Reshaping a minibinder against Clostridium CheD

A phenylalanine on a loop offered an aromatic face at one side of this site on the target, the probable chemoreceptor glutamine deamidase CheD from Clostridium. The binder was a helical protein of 93 residues. All structures and effects on binding here were computed, and none was measured.

Target sequence: MILKDKIVGLSEIYVGKEGENIITVGLGSCVGVIIYDDKNKVFGLAHIMLSDSTQFKNVQNIGKYVDLAIPELIRQVIKNGALRKNLKCKLTGGASMFNFSDTSLISDIGKRNVIKAREVLLKEKIEIISEDVFGTKGRTISINTSTGEIFVKMVGGETRVI

Starting binder: NKEYKRLQKQAKDMIKKLKAQAKKLNNKNIQDVIADLEDELKEIKASGDTGPAAIGRVPLVIALLPTVAFMIKEVDAFNRERRRRGGGSGRHQ

Folding the sequences together gives this model.
Amino acid sequence: MILKDKIVGLSEIYVGKEGENIITVGLGSCVGVIIYDDKNKVFGLAHIMLSDSTQFKNVQNIGKYVDLAIPELIRQVIKNGALRKNLKCKLTGGASMFNFSDTSLISDIGKRNVIKAREVLLKEKIEIISEDVFGTKGRTISINTSTGEIFVKMVGGETRVI
Amino acid sequence: NKEYKRLQKQAKDMIKKLKAQAKKLNNKNIQDVIADLEDELKEIKASGDTGPAAIGRVPLVIALLPTVAFMIKEVDAFNRERRRRGGGSGRHQ
Repeated sequence: MILKDKIVGLSEIYVGKEGENIITVGLGSCVGVIIYDDKNKVFGLAHIMLSDSTQFKNVQNIGKYVDLAIPELIRQVIKNGALRKNLKCKLTGGASMFNFSDTSLISDIGKRNVIKAREVLLKEKIEIISEDVFGTKGRTISINTSTGEIFVKMVGGETRVI
Repeated sequence: NKEYKRLQKQAKDMIKKLKAQAKKLNNKNIQDVIADLEDELKEIKASGDTGPAAIGRVPLVIALLPTVAFMIKEVDAFNRERRRRGGGSGRHQ
């Protein structure tokens, strides 16, 4: 099967259809949120950096913040043919990228991102089917939109289907 | 306030290093993210806001810098693997 590669960067949101390999590289403390309709073969991926846009004054890129990016991802998959009643989520990322044991000034952004993502998805009434979150190692996600398989590869580890 | 100033100096130094790395990688998405983080720190400093919300934002920006550094490394590795598979026509500079 020949798939077209679609690379999703930091703070970006992408919605693909059948015949694509949607990839995001280098998930550290960021969360990778996949929202999809398997029946209609619509798959959305967001690579999100921060949990809460209300802490910031100049919010121009809504893909940067969990509280804004998840609702926008939902809107985009529906606009591209998904039915809200079919939407499911897989959640990954949120690693702790450095040791915080000696300082109270550095936030665990990974943990904040995962917790906020769960809160927003619950509010949106979207089921999280599986998670691969936390830890201390980064991840790469790929989505085969023809099979519906979603793969996670951790740094130094094997590729897994989630 | 001196802890706040220390954190801002650390963030500025780290951003300078990451800019050089992202430019060498020639990745616009990462360059734009770094610029956004830099603008956030400049906005906090220019506002003169020393309240809890502003002080809370500086640690958040600093905490993101390692994840940006990690992404630079992973994108570089990803790009290098694609060049190896596609042949080395651009590998000799």

The binder's third helix ran from that phenylalanine, the target's Phe56, across to the target strands carrying Ile7 and Val25, with its second helix alongside. Below, substituted residues are always the binder's, and the residues they touch are the target's.

The first step put glutamine in place of Glu74, which rested on Gly26 from the third helix. Once it was introduced, the predicted interaction persisted essentially unaltered, and the starting design remained the current lead. Glutamine kept the contact, suggesting that the charge mattered little.

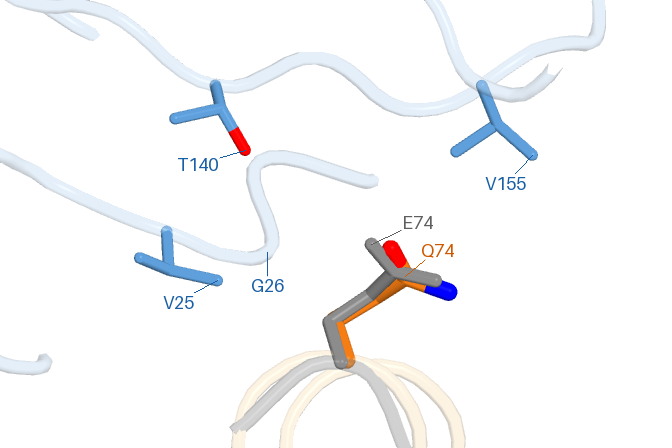
Glutamine in place of Glu74 near the target's Val25 and Gly26, with the old side chain gray, the new one orange and target residues blue. Throughout, dashed lines are the polar contacts of just the one model drawn; the text follows the consensus of the predictions, so the two can differ.

Step two tried arginine in place of Glu40, lysine in place of Glu43, isoleucine in place of Arg57 and lysine in place of Pro66. Glu40 and Arg57 had touched Phe56, Glu43 had grazed Lys57 and Asn58, and Pro66 had met Phe98. According to the prediction, the binder was no better or worse at holding the target, so the set was dropped. The binder shifted, its Lys66 reaching Phe100 while its Ile57 lost contact.

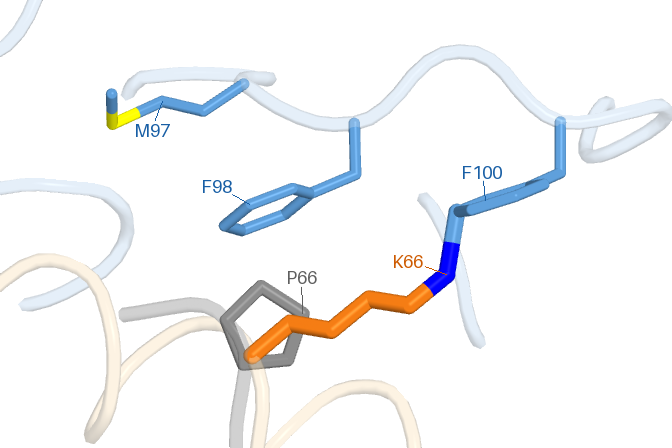
Lysine in place of Pro66, beside the target's Phe98 and Phe100.

Next came serine in place of Ile62, which lay against Ile106, and leucine in place of Arg82, which skimmed Asp5 and Ile7. With these, the binder was expected to bind much as before, and neither was kept. Serine gave up the Ile106 contact, which was apparently dispensable.

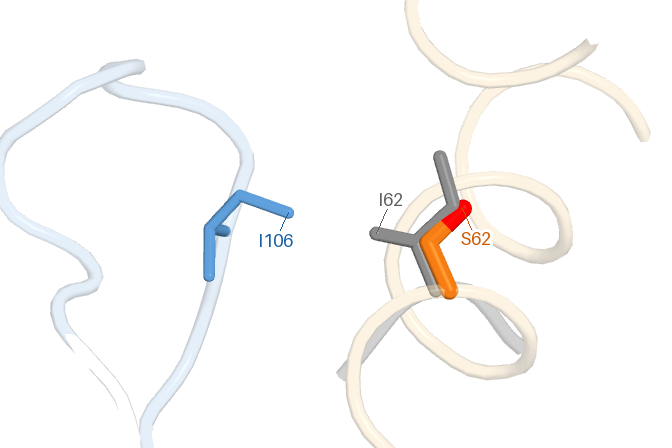
Serine in place of Ile62, near the target's Ile106.

Step four paired lysine in place of Arg6, away from the interface, with glutamine in place of Glu74, on Gly26. Predicted binding stayed where it was, as did the lead. Both substitutions were conservative, and neither found a new partner.

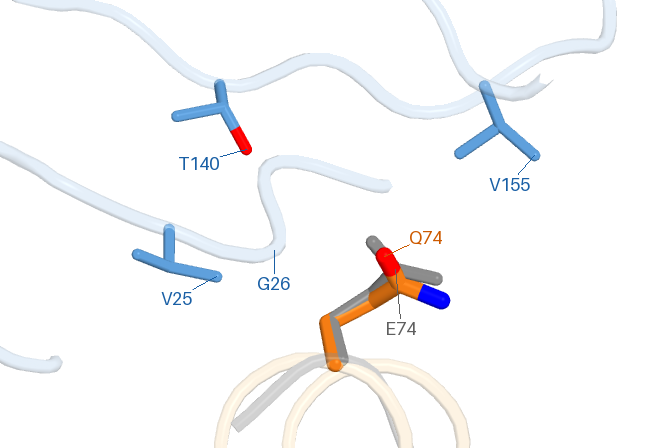
Glutamine in place of Glu74, beside the target's Val25 and Gly26.

Step five was serine in place of Pro59, a third-helix residue leaning on Leu105. Once serine was introduced, the modelled interaction strengthened, giving a new lead. Serine hardly touched Leu105, but the binder's Leu37 and Leu60 gained the target's Phe56 and Leu50 respectively, and its Arg57 no longer sat near the target's like-charged Lys57. Removing the rigid proline may have let the helices settle against this patch.

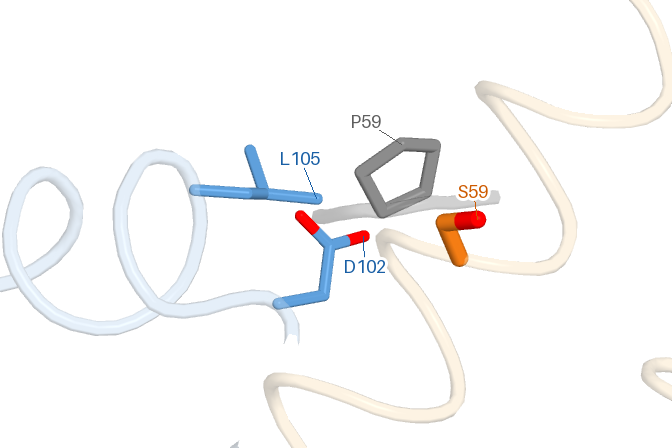
Serine in place of Pro59, near the target's Asp102 and Leu105.

Step six combined glutamine in place of Glu40 (on the Phe56 loop), alanine in place of Pro66 (on Phe100), isoleucine in place of Phe70 (across Gly26, Met97 and their neighbors) and leucine in place of Phe78 (on Ile7, Ile23 and Val25). The prediction left the binder's hold about the same, and the set was not kept. The replacements for the phenylalanines covered less surface, perhaps offset by hydrogen bonds from the binder's Gln40 to the target's Lys64 and Tyr65.

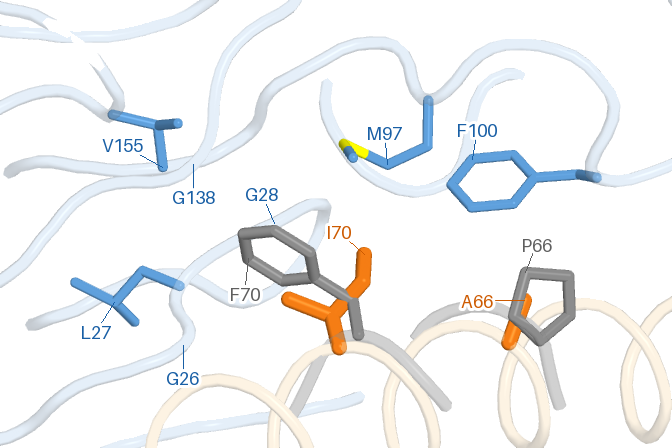
Isoleucine in place of Phe70 and alanine in place of Pro66, with the target's Gly26, Met97 and Phe100.

Then came phenylalanine in place of Ser59, which brushed Leu105, and leucine in place of Glu74, on Gly26. With this pair, the binder was predicted to bind far less avidly, and it was discarded. Phe59 met Leu105 and Ile106, and Leu74 added Val155, but the binder's second helix lost contacts with Phe56, Lys57 and Lys64. Bulk at position 59 may have lifted that helix away, though the leucine could share the blame.

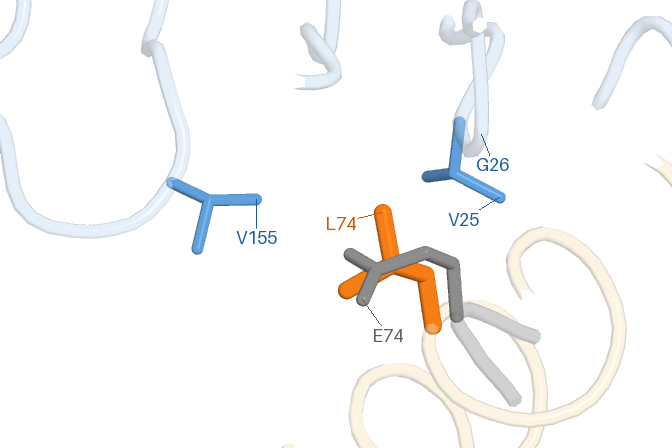
Leucine in place of Glu74, among the target's Val25, Gly26 and Val155.

Step eight used valine in place of Met71, which touched Leu10, Val25, Gly26 and His47, and arginine in place of Gly88, a loop residue without steady contacts. Here computed binding got better, and both joined the lead. Valine kept only Leu10 and Gly26, and arginine found no lasting partner. A compact side chain may fit better against Leu10, but the contacts do not explain the gain.

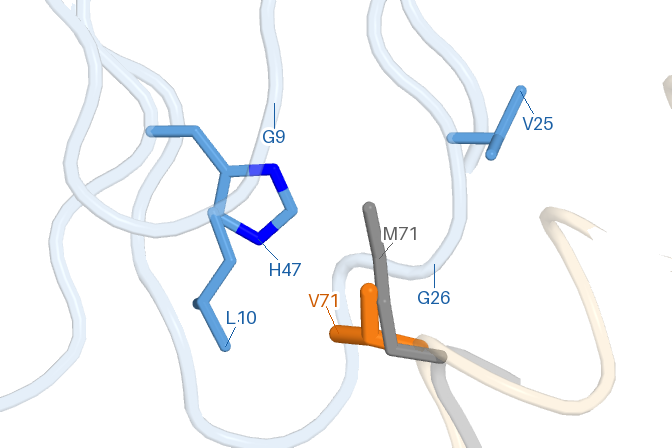
Valine in place of Met71, near the target's Leu10, Gly26 and His47.

Step nine brought aspartate in place of both Glu40 (on Phe56 and the Lys57 backbone) and Glu43 (grazing Lys57), leucine in place of Pro66 (on Phe98 and Phe100) and tyrosine in place of Ser89 (no steady contact). Once these were introduced, the predicted interaction strengthened, and all were carried forward. Asp40 formed a salt bridge with Lys64, Asp43 settled against Lys57, Leu66 kept Phe98, and the binder's Ile44 reached Phe56. Shorter acids plausibly suited this lysine-rich edge, although no substitution was tested alone.

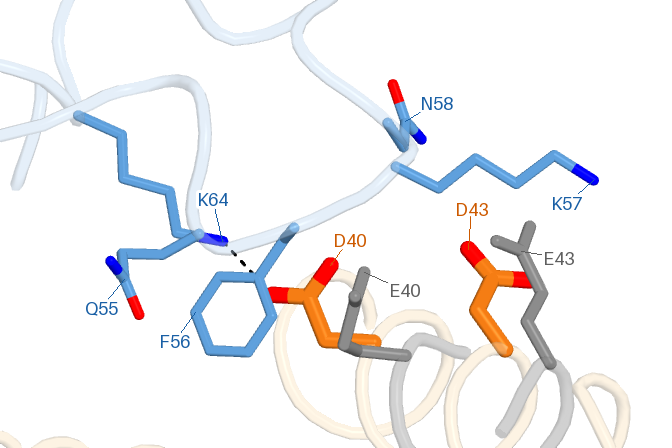
Aspartate in place of Glu40 and Glu43, facing the target's Phe56, Lys57 and Lys64.

Step ten tried tyrosine in place of Val61 (on Phe56), isoleucine in place of Glu74 (on Gly26), methionine in place of Phe78 (on Ile7, Ile23 and Val25) and asparagine in place of Gln93 (no steady contact). According to the prediction, the binder became worse at holding the target, so the lead stood. Met78 retained only Val25, and the binder's Asp40 and Ile44 left Phe56, possibly displaced by the larger tyrosine.

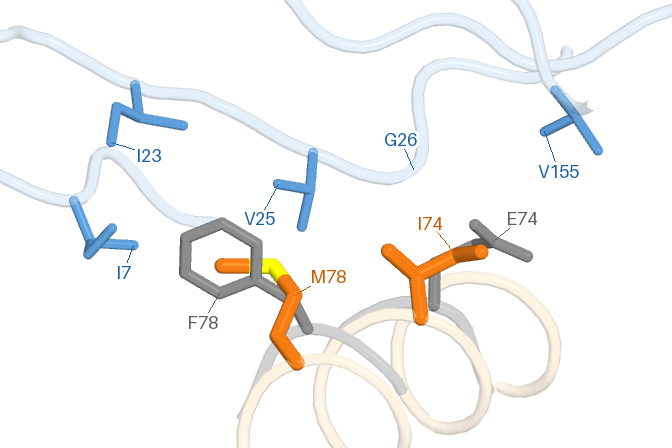
Methionine in place of Phe78 and isoleucine in place of Glu74, by the target's Ile7, Ile23 and Val25.

Step eleven put phenylalanine in place of both Leu37 (grazing Lys64) and Leu64 (on Met49, Leu50 and Phe56), glutamine in place of Leu60 (on Leu50, Phe56, Ile109 and neighbors) and threonine in place of Val71 (on Leu10). With these, the binder was expected to bind much less avidly, and they were rejected. Both new rings found hydrophobic partners and Thr71 bonded to the Gly26 backbone, but Gln60 made only glancing contact. Polarity and crowding in a greasy patch were likely costs.

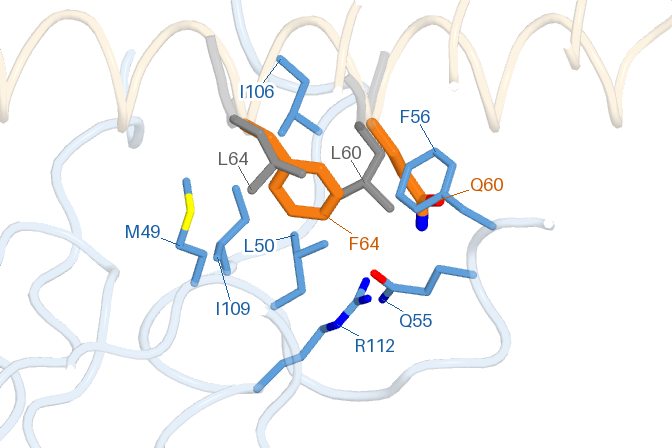
Phenylalanine in place of Leu64 and glutamine in place of Leu60, around the target's Leu50, Phe56 and Ile109.

Step twelve was simply tryptophan in place of Leu64, which nestled against Met49, Leu50 and Phe56. Modelled binding got far worse, and leucine stayed. Tryptophan kept those partners and added the target's Lys64 and Tyr65, yet the binder's Leu60 lost Leu50 and Ile109. The big ring probably pried its neighbor off the surface, so extra contacts did not mean a better fit.

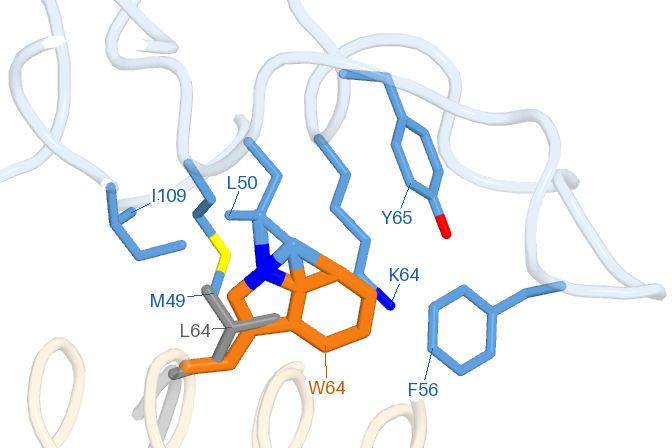
Tryptophan in place of Leu64, among the target's Met49, Leu50, Phe56 and Tyr65.

Next was threonine in place of Ile62, which by then had no steady partner. Once it was introduced, the computed interaction was about the same, and it was not adopted. Threonine also stayed clear of the target, consistent with a tolerant position.

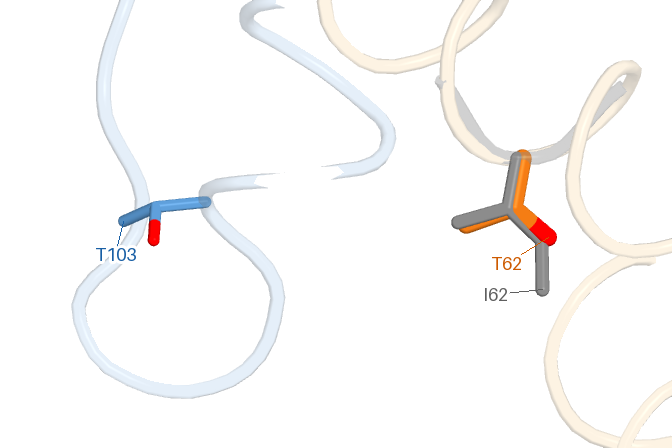
Threonine in place of Ile62, near the target's Thr103.

Step fourteen combined valine in place of that same Ile62 with glutamate in place of Arg82, now salt-bridged to Asp5. The predicted hold was neither better nor worse, and the lead was unchanged. The bridge vanished, suggesting that this peripheral charge pair contributed little.

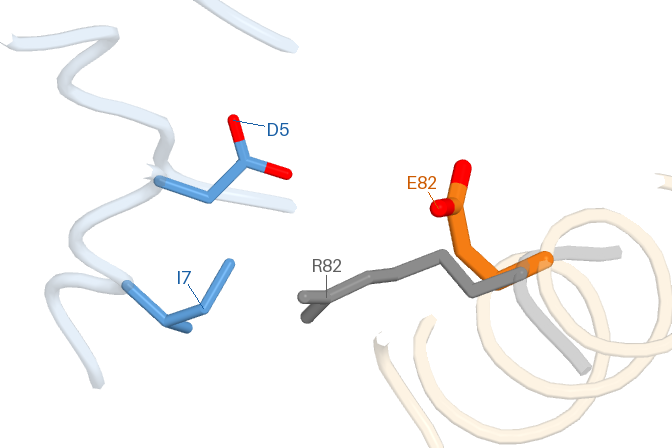
Glutamate in place of Arg82, near the target's Asp5 and Ile7.

Step fifteen used isoleucine in place of Gln10 (no steady contact), phenylalanine in place of Asn29 (hydrogen-bonded to Glu12 and the Leu10 backbone), asparagine in place of Asp36 (salt-bridged to Lys64) and leucine in place of Val71 (on Leu10). With these, predicted binding was far less avid, and none was kept. Phe29 still touched Gly9 and Glu12, and Leu71 added Gly26, but the hydrogen bonds and salt bridge were gone. Losing these polar anchors may have loosened the second helix.

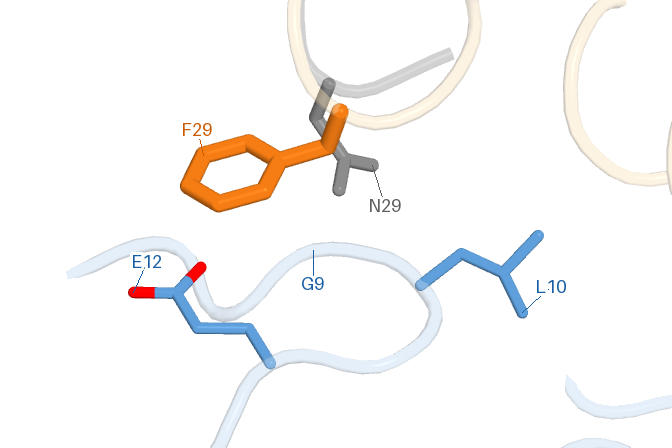
Phenylalanine in place of Asn29, beside the target's Gly9, Leu10 and Glu12.

Step sixteen tried leucine in place of Asn29 (bonded to Leu10 and Glu12), glutamate in place of Asp40 (on Phe56 and Lys64), tryptophan in place of Leu64 (on Met49, Leu50 and Phe56) and glutamine in place of Val75 (on Val25). Predicted binding got worse, and the set was dropped. The binder shifted, Leu29 made no hydrogen bonds, and Glu40 lost its salt bridge. Tryptophan, unfavorable alone, probably contributed.

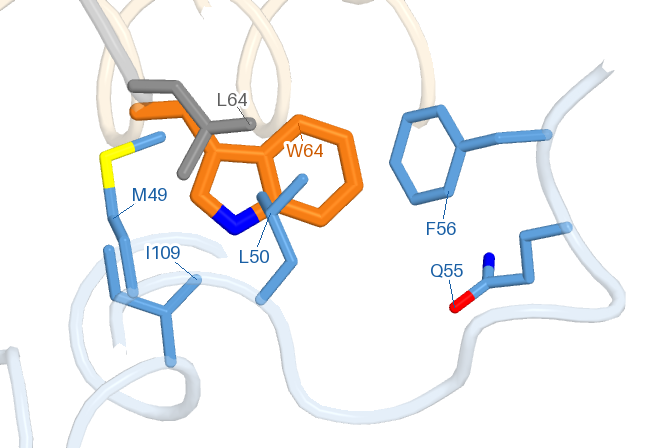
Tryptophan in place of Leu64, against the target's Met49, Leu50, Phe56 and Ile109.

The best design was therefore the lead from step nine, which also carried the substitutions from steps five and eight. It was predicted to bind far better than the start, with a confidently modelled interface.

Final binder: NKEYKRLQKQAKDMIKKLKAQAKKLNNKNIQDVIADLEDDLKDIKASGDTGPAAIGRVSLVIALLLTVAFVIKEVDAFNRERRRRGGRYGRHQ

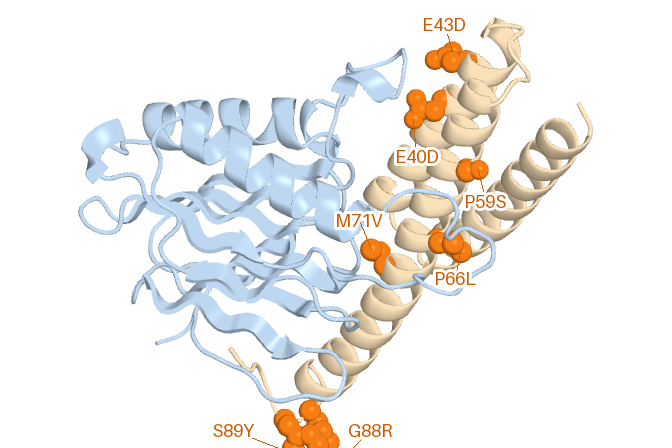
The final complex, with the target pale blue, the binder pale orange and side chains that differ from the start as orange spheres.

For this target, the predictions favored moderately sized hydrophobic side chains around its Met49, Leu50 and Phe56, supplied by the binder's Leu60, Leu64, Val61 and Ile44. They favored serine at binder position 59 and, on evidence from combined substitutions, valine at 71, a hydrogen-bonding asparagine at 29, and aspartates at 36, 40 and 43 facing the target's Lys57 and Lys64. The binder's Phe70 and Phe78 covered the far side of the site, though smaller residues were tolerated in one combination, and positions 62 and 82 were forgiving. The clearest thing to avoid was tryptophan at binder position 64. Designs with bulk at 59 or 61, a polar residue at 60, or a hydrophobic one at 29 or 74 also fared worse in the predictions, although always alongside other substitutions.